The target was a TlpA family protein disulfide reductase from Colwelliaceae.

Target sequence: MKLQSICLAASLFLLTISNAFAEQKASSNTPSNIVPDWQLTMQNGEPINWKMFEGKPVILHFWATWCPYCKRLQPKLVELVEKHPEVVLVGISFNEDEDAKPQDVLAERGYTFKTAVNGEEAVRKFGVSGTPTTFFIKRNGEAIFKYTSSDIKDPRLLKATQVIAEK

Starting minibinder sequence: VKVLSPEEVRLAYREASFRLARALFMPGMDEEDVQRVVREARERFALHPSARRDFDEFYPEWRRRAEEVRRAQ

A model of the two together, with the target as the first chain:
């Protein structure tokens, strides 16, 4: 077991009993990784649903306002979609205090991307085990990369963005 | 005494890990509340002996990381 890999899981590692936790590269071709449907709410009460993003490349970012590694990663995610404006950046906040205001926190940080709040159902559907967890999703709904670190210099972040941006 | 299924063990870990991460990194948590959450998490991890041992090995590092983050803020 690699102690360093476990310690590198951002703020939180999931203690699933077995394998590949944070970031697992496909070592064998698995069947389709089509992301599950989800229906959530924004801070202002408006719905935000996976169906609204069908056909678009998406960076889906699971985060929390109190998560320092999320704060480190977010400016890089914003930079990636600025370089690739066809790619949509969407947040799903979860594991928050009752009075948390995730959309306001993004605005205070200078970001305009939308975030769902109270995202626990999507956390379960995606098998998210900690924050940050970021999926890179092709236009056809296939997640091709799951990133659970906050290393903004990781070249895989740009590469995954370019891959999902392809038509 | 019931033997938990692998799935029940995974769910217990996930819940305990989420609570622990929030307690360690959330601003405004006092030490008494943190220790209560740590104790509760250890009890959930004790549902399987190897999981408890893994927790005891990694919790000091998580605590140290949380302290470093707080100093940087």
């Amino acid at each position: 077991m690699k102690l360093q890999s476990i310690c590198l899981a951002a703020s939180l590692f999931l203690l699933t009993i077995s394998n590949a936790f944070a970031e697992q590269k496909a070592s064998s071709n698995t069947p389709s990784n089509i992301v599950p449907d989800w229906q959530l709410t924004m801070q202002n009460g408006e719905p935000i649903n996976w169906k609204m993003f069908e056909g678009k490349p998406v960076i889906l970012h699971f985060w929390a306002t109190w998560c320092p590694y999320c704060k480190r990663l977010q400016p890089k995610l914003v930079e990636l979609v600025e370089k690739h404006p066809e790619v949509v950046l969407v947040g799903i906040s979860f594991n928050e205090d009752e009075d948390a205001k995730p959309q306001d926190v993004l605005a205070e940080r200078g970001y305009t991307f939308k975030t769902a709040v109270n995202g626990e159902e999507a956390v379960r559907k995606f098998g998210v085990s900690g924050t940050p967890t970021t999926f890179f999703i092709k236009r056809n709904g296939e997640a091709i990369f799951k990133y659970t670190s906050s290393d903004i210099k990781d070249p895989r972040l740009l590469k995954a963005t370019q891959v999902i941006a392809e038509k | 005494v019931k033997v938990l299924s692998p799935e029940e063990v995974r769910l217990a870990y996930r819940e305990a890990s989420f609570r622990l991460a929030r307690a360690l990194f959330m601003p405004g948590m006092d030490e008494e509340d943190v220790q209560r959450v740590v104790r509760e998490a250890r009890e959930r991890f004790a549902l399987h002996p190897s999981a408890r041992r893994d927790f005891d090995e990694f919790y000091p590092e998580w605590r140290r990381r949380a302290e470093e983050v707080r100093r940087a803020q």

All structures and effects on binding described here were computed rather than measured, and are at best plausible estimates.

## Candidate 1: Phe25 to Thr

Phe25, in helix 1 of the binder, lay against target Trp66, Pro68 and Tyr69. Its substitution by threonine weakened the modelled interaction. No reliable pose emerged, possibly because a small polar side chain could not cover these three rings.

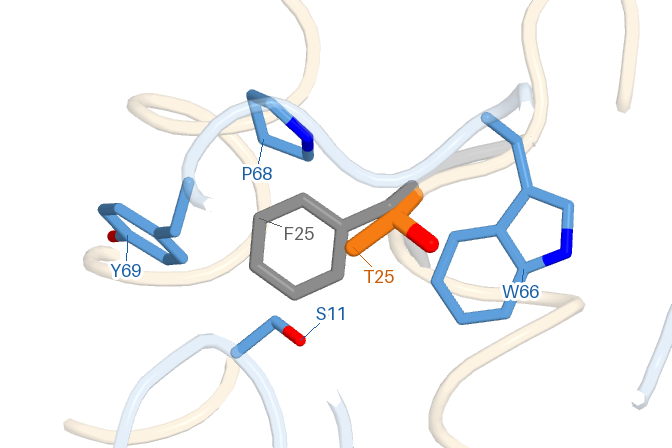
Phe25 (gray) to Thr (orange), overlaid on the baseline pose, with target Ser11, Trp66, Pro68 and Tyr69 in blue. Throughout, dashed lines are the polar contacts of just the one model drawn; a bond that most other predictions lack is treated as absent in the text.

## Candidate 2: Arg22 to Asn

Asparagine replaced Arg22, a helix 1 residue that contacted target Trp66 and Asn95 and hydrogen-bonded to the backbone of Glu96. Predicted affinity fell, and the binder could not be placed with confidence. Asparagine probably lacked the reach to engage that target loop.

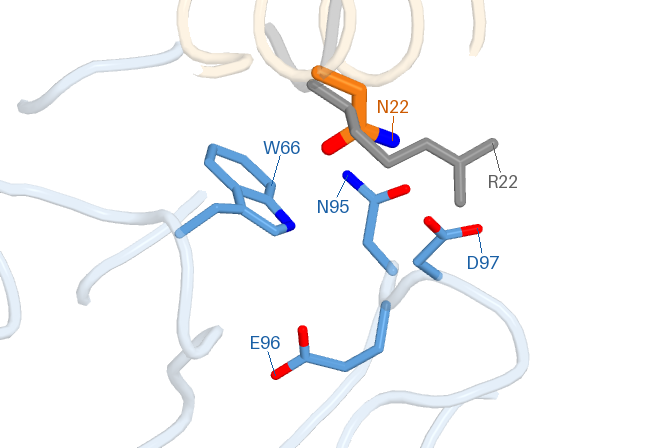
Arg22 to Asn, overlaid on the baseline pose, with target Trp66, Asn95, Glu96 and Asp97.

## Candidate 3: Tyr13 to Phe

Tyr13 in helix 1, which rested on target Leu15, was changed to phenylalanine. Predicted affinity was essentially unchanged, and the starting design remained the baseline. In a shifted pose, the new ring only grazed target Phe21, suggesting that neither the hydroxyl nor the Leu15 contact mattered much.

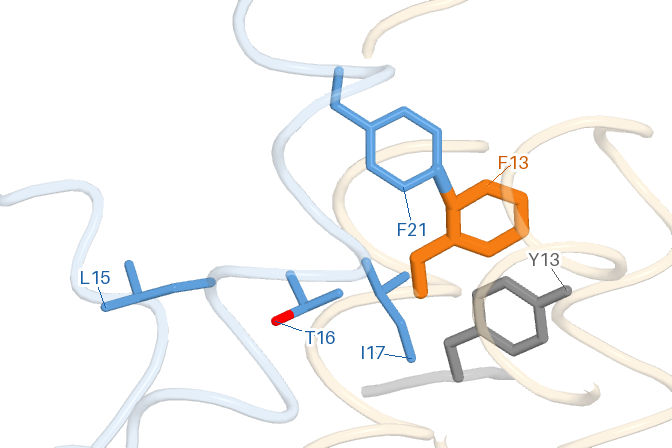
Tyr13 to Phe, with target Leu15, Thr16, Ile17 and Phe21.

## Candidate 4: Arg14 to Met

Arg14 in helix 1 made only glancing contact with target Arg124, Gly127 and Val128. Methionine here was predicted to stabilize the complex, and this candidate became the baseline. The pose shifted, with Met14 settling against target Leu15 and Ser129. Binder Arg22 also gained a hydrogen bond to target Asn95, and binder Phe25 a contact with target Leu12. The benefit may have come less from methionine itself than from removing a positive charge near target Arg124.

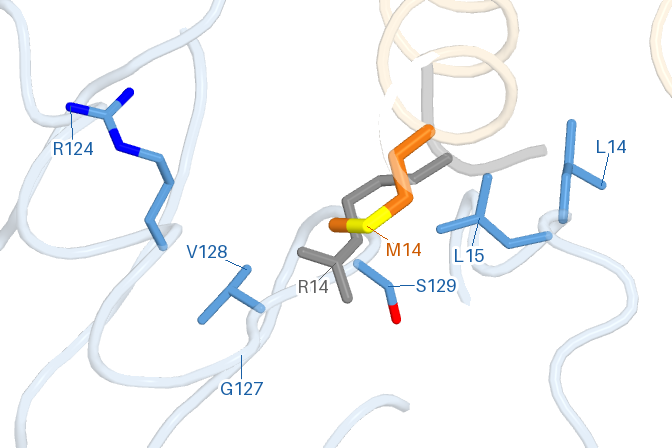
Arg14 to Met, with target Leu15, Arg124, Gly127, Val128 and Ser129.

## Candidate 5: Val69 to Ile

Val69, in binder helix 3, sat against target Pro68 and was enlarged to isoleucine. The modelled interaction became much weaker, with no dependable pose. Isoleucine adds just one carbon, so the fit against the proline may have left little spare room.

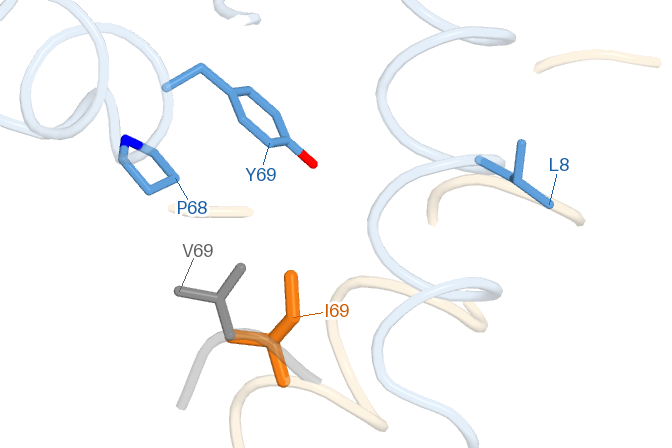
Val69 to Ile, with target Leu8, Pro68 and Tyr69.

## Candidate 6: Trp62 to Leu

Leucine took the place of Trp62, which extended from helix 3 onto target Leu12 and Phe13. Predicted affinity fell sharply, and the binding geometry became uncertain. Although hydrophobic, leucine presumably could not match the broad surface that the indole offered these loop residues.

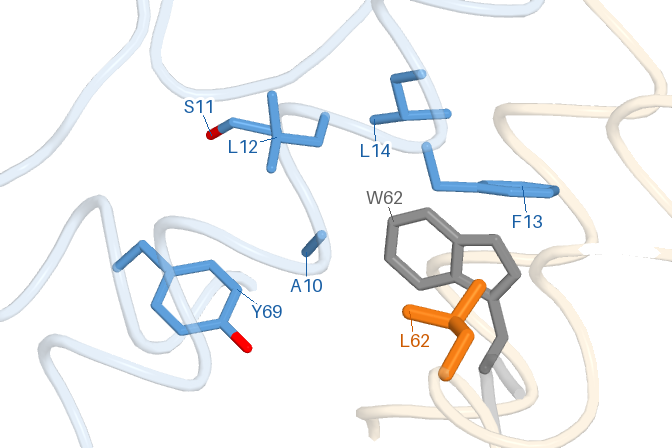
Trp62 to Leu, with target Leu12, Phe13, Leu14 and Tyr69.

## Candidate 7: Phe25 to Trp

Binder Phe25, now touching target Leu12 as well as Trp66, Pro68 and Tyr69, was changed to tryptophan. This was predicted to destabilize the complex severely, and no convincing pose was found. Aromatic character alone seemed insufficient, perhaps because the double ring was too large for the site.

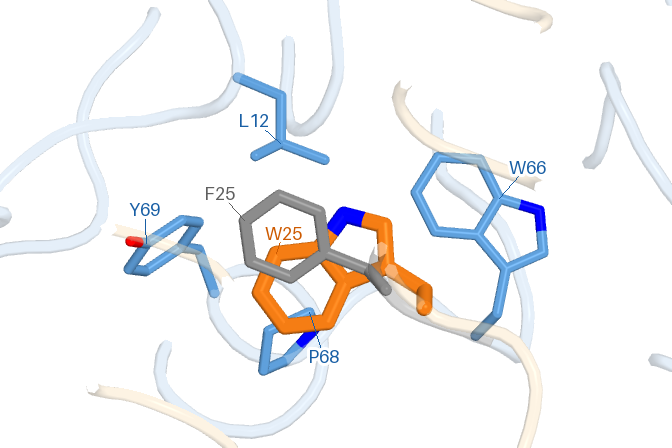
Phe25 to Trp, overlaid on the baseline pose, with target Leu12, Trp66, Pro68 and Tyr69.

## Candidate 8: Phe25 to Ile

The same phenylalanine, set among target Leu12, Trp66, Pro68 and Tyr69, was next replaced by isoleucine. A large fall in predicted affinity followed, leaving the binder's position unresolved. A branched aliphatic group probably could not reproduce the packing of a flat ring against proline and aromatic neighbours.

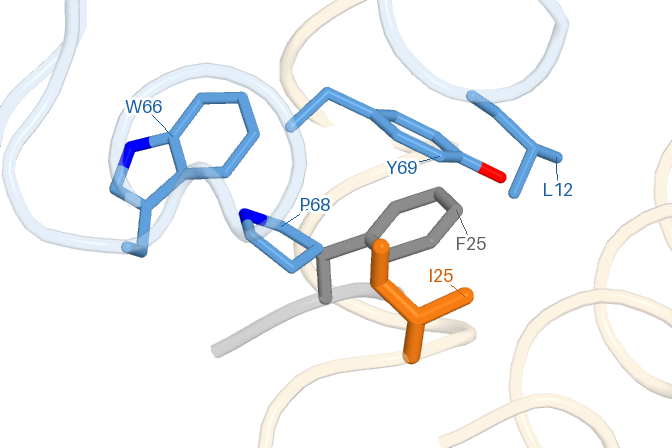
Phe25 to Ile, with target Leu12, Trp66, Pro68 and Tyr69.

## Candidate 9: Arg22 to Leu

In the baseline, binder Arg22 lay along target Trp66, Asn95 and Glu96, hydrogen-bonded to Asn95 and the Glu96 backbone, and formed a salt bridge with Asp97. Substituting leucine greatly weakened the modelled interaction and gave no trustworthy pose. The likely cause was that leucine can supply neither side-chain hydrogen bonds nor charge.

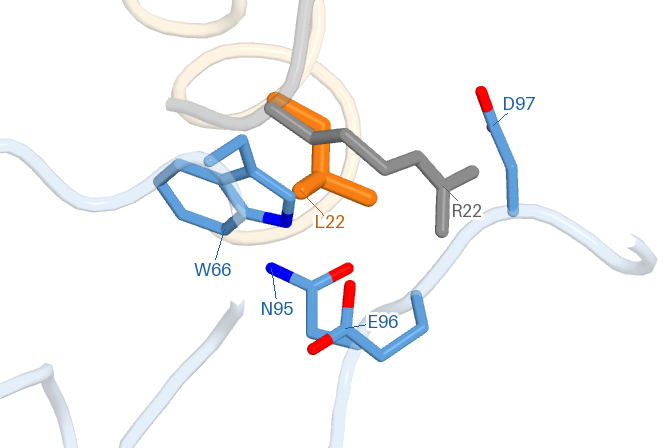
Arg22 to Leu, overlaid on the baseline pose, with target Trp66, Asn95, Glu96 and Asp97.

## Candidate 10: Glu68 to Phe

Glu68 in helix 3, which had no persistent contact with the target, was changed to phenylalanine. Predicted affinity dropped steeply, and the complex could not be modelled reliably. The contacts did not explain this result.

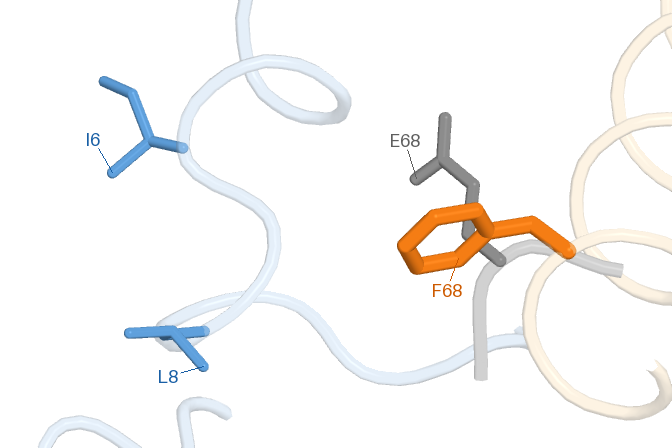
Glu68 to Phe, with target Ile6 and Leu8.

## Candidate 11: Phe25 to Val

Valine was substituted for binder Phe25, the ring contacting target Leu12, Trp66, Pro68 and Tyr69. The complex was predicted to be far less stable and had no well-defined pose. Together with threonine, tryptophan and isoleucine, this suggested that the site favoured both the size and the flat shape of phenylalanine.

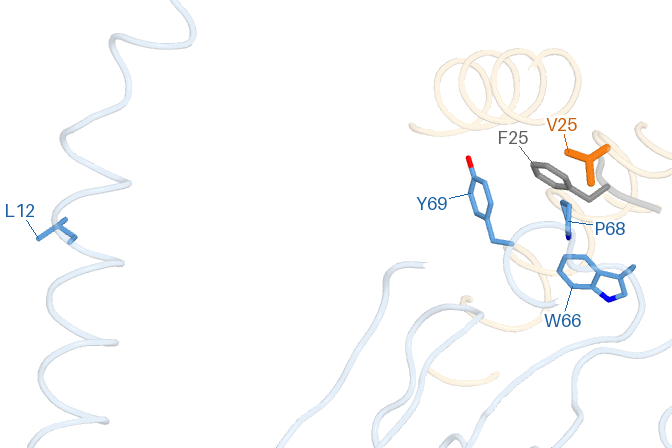
Phe25 to Val, with target Leu12, Trp66, Pro68 and Tyr69.

## Candidate 12: Met26 to Lys

Met26, in the binder loop after helix 1, leaned on target Trp66. With lysine in its place, the modelled interaction grew stronger, and the substitution joined Met14 in the baseline. Lys26 kept the Trp66 contact and also reached target Asp97, forming a salt bridge. Its hydrocarbon stem apparently did methionine's job, while its charged tip complemented the acidic loop.

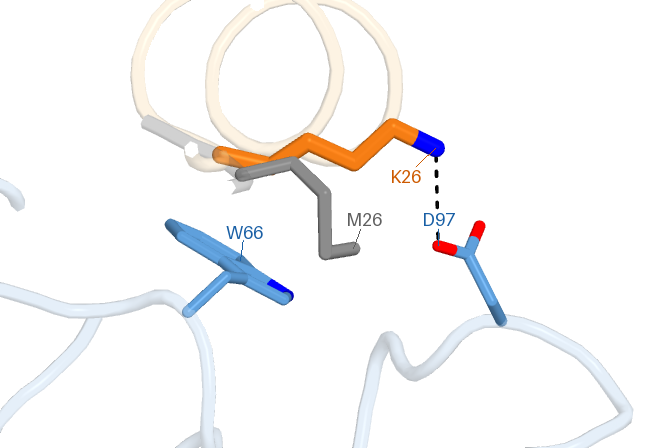
Met26 to Lys, with target Trp66 and Asp97.

## Candidate 13: Arg65 to Phe

Phenylalanine replaced Arg65, a helix 3 residue that only brushed target Ala10 and Tyr69. The substitution was predicted to destabilize the complex greatly, and no credible pose remained. Such marginal contacts did not account for the loss, although a rigid ring may have been harder to accommodate than a flexible arginine.

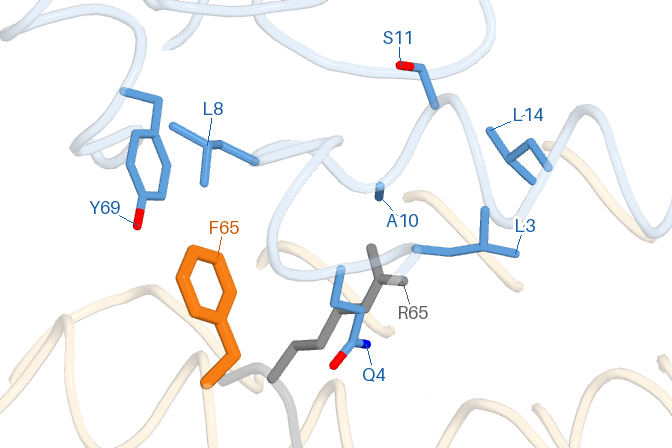
Arg65 to Phe, with target Leu8, Ala10, Ser11 and Tyr69.

## Candidate 14: Glu68 to Ile

Binder Glu68, still without a steady partner on the target, was changed to isoleucine. Predicted affinity declined. Ile68 made no lasting contact either, but the pose shifted and binder Arg22 lost its packing against target Glu96. Since both hydrophobic replacements were unfavourable, glutamate may have helped indirectly, through its charge or by supporting the helix.

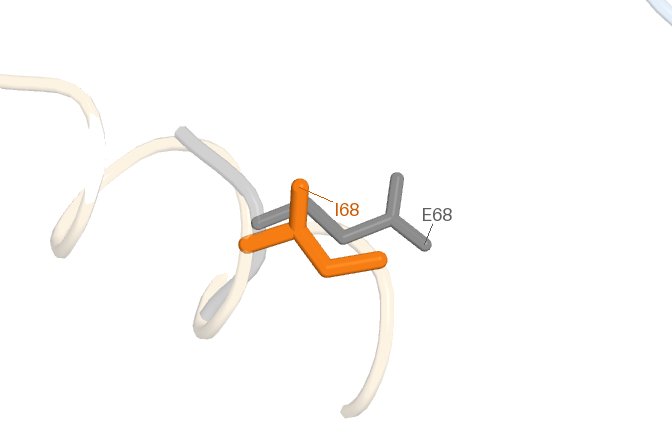
Glu68 to Ile, with the baseline binder overlaid on the new pose and no target residue close enough to draw.

## Candidate 15: Arg22 to Gln

Binder Arg22 contacted target Trp66, Asn95 and Glu96, with a hydrogen bond to Asn95 and a salt bridge to Asp97. Exchanging it for glutamine made the modelled interaction far weaker and left the pose uncertain. Glutamine can form hydrogen bonds but, like asparagine and leucine, is shorter and uncharged, so the site probably depended on length and positive charge.

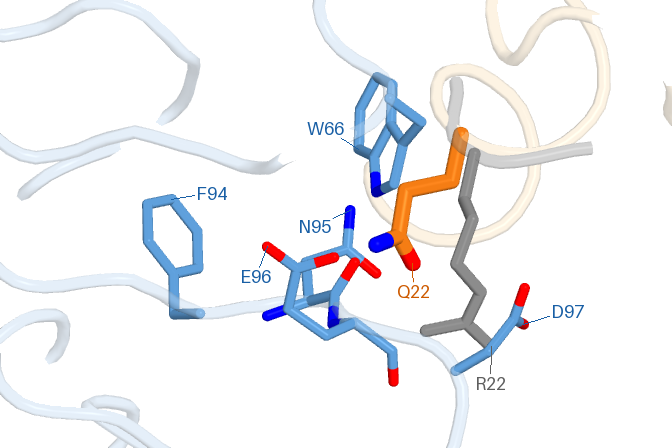
Arg22 to Gln, overlaid on the baseline pose, with target Trp66, Asn95, Glu96 and Asp97.

## Candidate 16: Phe58 to Leu

Phe58 in helix 3, which rested against target Ile17, was reduced to leucine. Predicted affinity rose, and Leu58 was carried forward with Met14 and Lys26. The pose shifted and the leucine had no consistent target contact, so direct packing did not explain the gain. Removing the ring may have let the partners settle together more favourably.

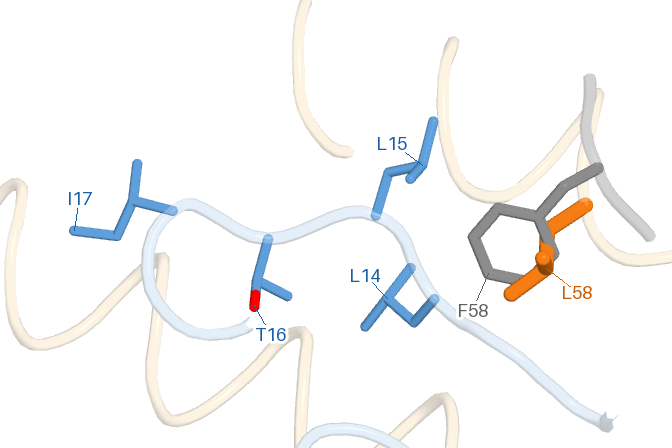
Phe58 to Leu, with target Leu14, Leu15, Thr16 and Ile17.

## Candidate 17: Val9 to Leu

Val9, early in helix 1, had no sustained contact with the target. Lengthening it to leucine was predicted to be strongly destabilizing for the complex. In the altered pose, Leu9 met target Phe21, and binder Arg22 hydrogen-bonded to the backbone of target Glu96. These added contacts left the loss unexplained, although the rearrangement may have cost more than they returned.

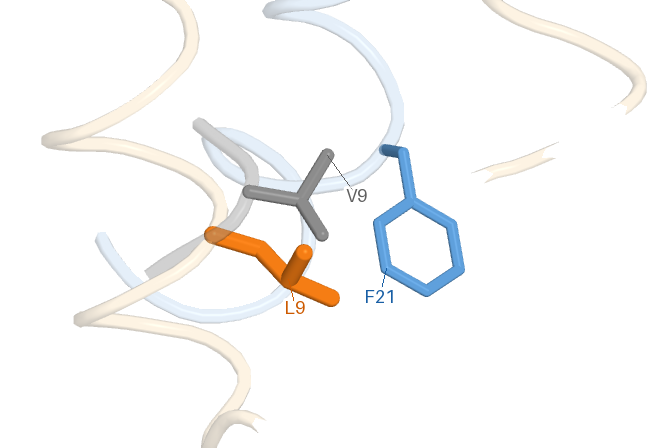
Val9 to Leu beside target Phe21, with the baseline binder overlaid on the new pose.

## Candidate 18: Ala21 to Leu

Ala21 in helix 1, tucked against target Trp66, was replaced by leucine. Predicted affinity fell a long way. Leu21 touched target Leu12 as well as Trp66, and binder Leu58 reached target Leu15. However, binder Phe18 lost contact with target Val123, and binder Lys26 with target Trp66. The bulkier side chain may have acted as a wedge, disturbing the packing of its neighbours.

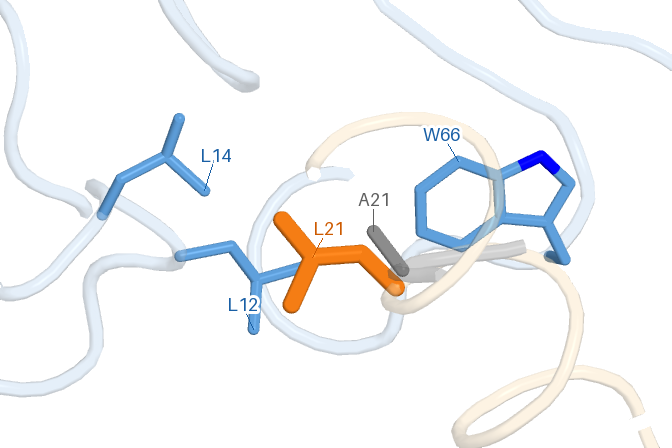
Ala21 to Leu, with target Leu12, Leu14 and Trp66.

## Candidate 19: Met14 to Thr

Binder Met14, which by now only skimmed target Val128 and Ser129, was changed to threonine. The modelled interaction was about as strong as before, and the baseline kept methionine. The pose shifted and Thr14 found no steady partner, consistent with the earlier gain here having come mainly from removing arginine.

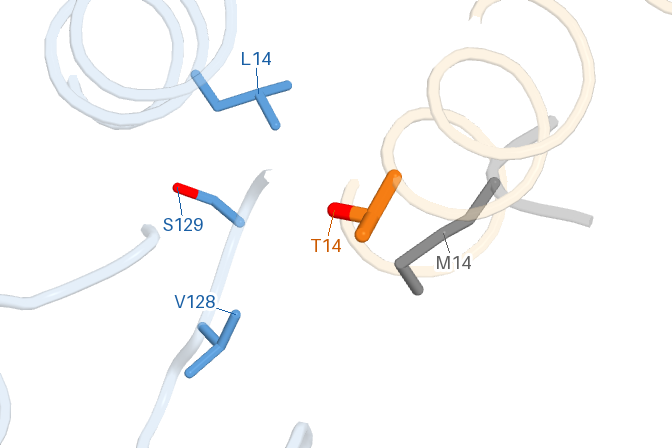
Met14 to Thr, with target Leu14, Val128 and Ser129.

## The final design

The best design was candidate 16, which combined Arg14 to Met, Met26 to Lys and Phe58 to Leu. Its predicted affinity was far higher than that of the starting design, and its interface was modelled with confidence.

Final sequence: VKVLSPEEVRLAYMEASFRLARALFKPGMDEEDVQRVVREARERFALHPSARRDFDELYPEWRRRAEEVRRAQ

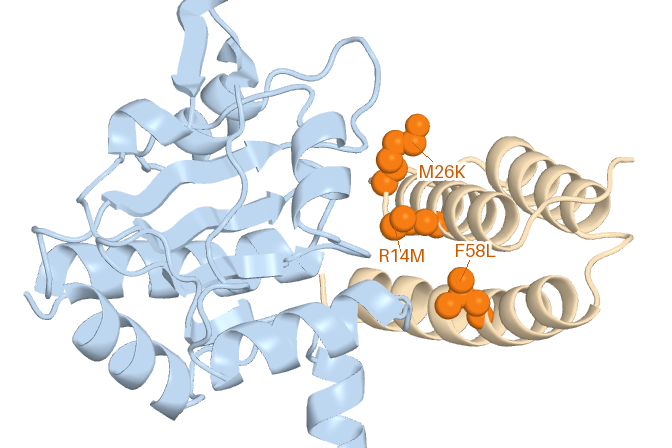
The final complex, with the target in pale blue, the binder in pale orange and the substituted side chains as orange spheres.

## What the predictions favoured

The modelled interface centred on binder helix 1 and the loop after it, where positions 21, 22, 25 and 26 all met target Trp66. The predictions favoured a small residue at 21 and phenylalanine at 25, whose ring also reached target Leu12, Pro68 and Tyr69. At 22 and 26 they favoured long, positively charged side chains, arginine and lysine respectively, able to lie against the tryptophan while pairing with target Asp97. Binder Phe18 contacted target Phe94, Asn95, Val123 and Ser129 and made a backbone hydrogen bond to Asn95, but was never varied.

On helix 3, the preferred residues were a broad tryptophan at 62, against target Leu12 and Phe13, and a compact valine at 69, against target Pro68 and Tyr69. At the margins, leucine was preferred to phenylalanine at binder position 58, and uncharged residues suited position 14.

The predictions argued against adding bulk at binder positions 9, 21 and 69, shortening Arg22 or Trp62, reshaping Phe25, and replacing Arg65 or Glu68 with hydrophobic residues, even though those two had little or no contact with the target.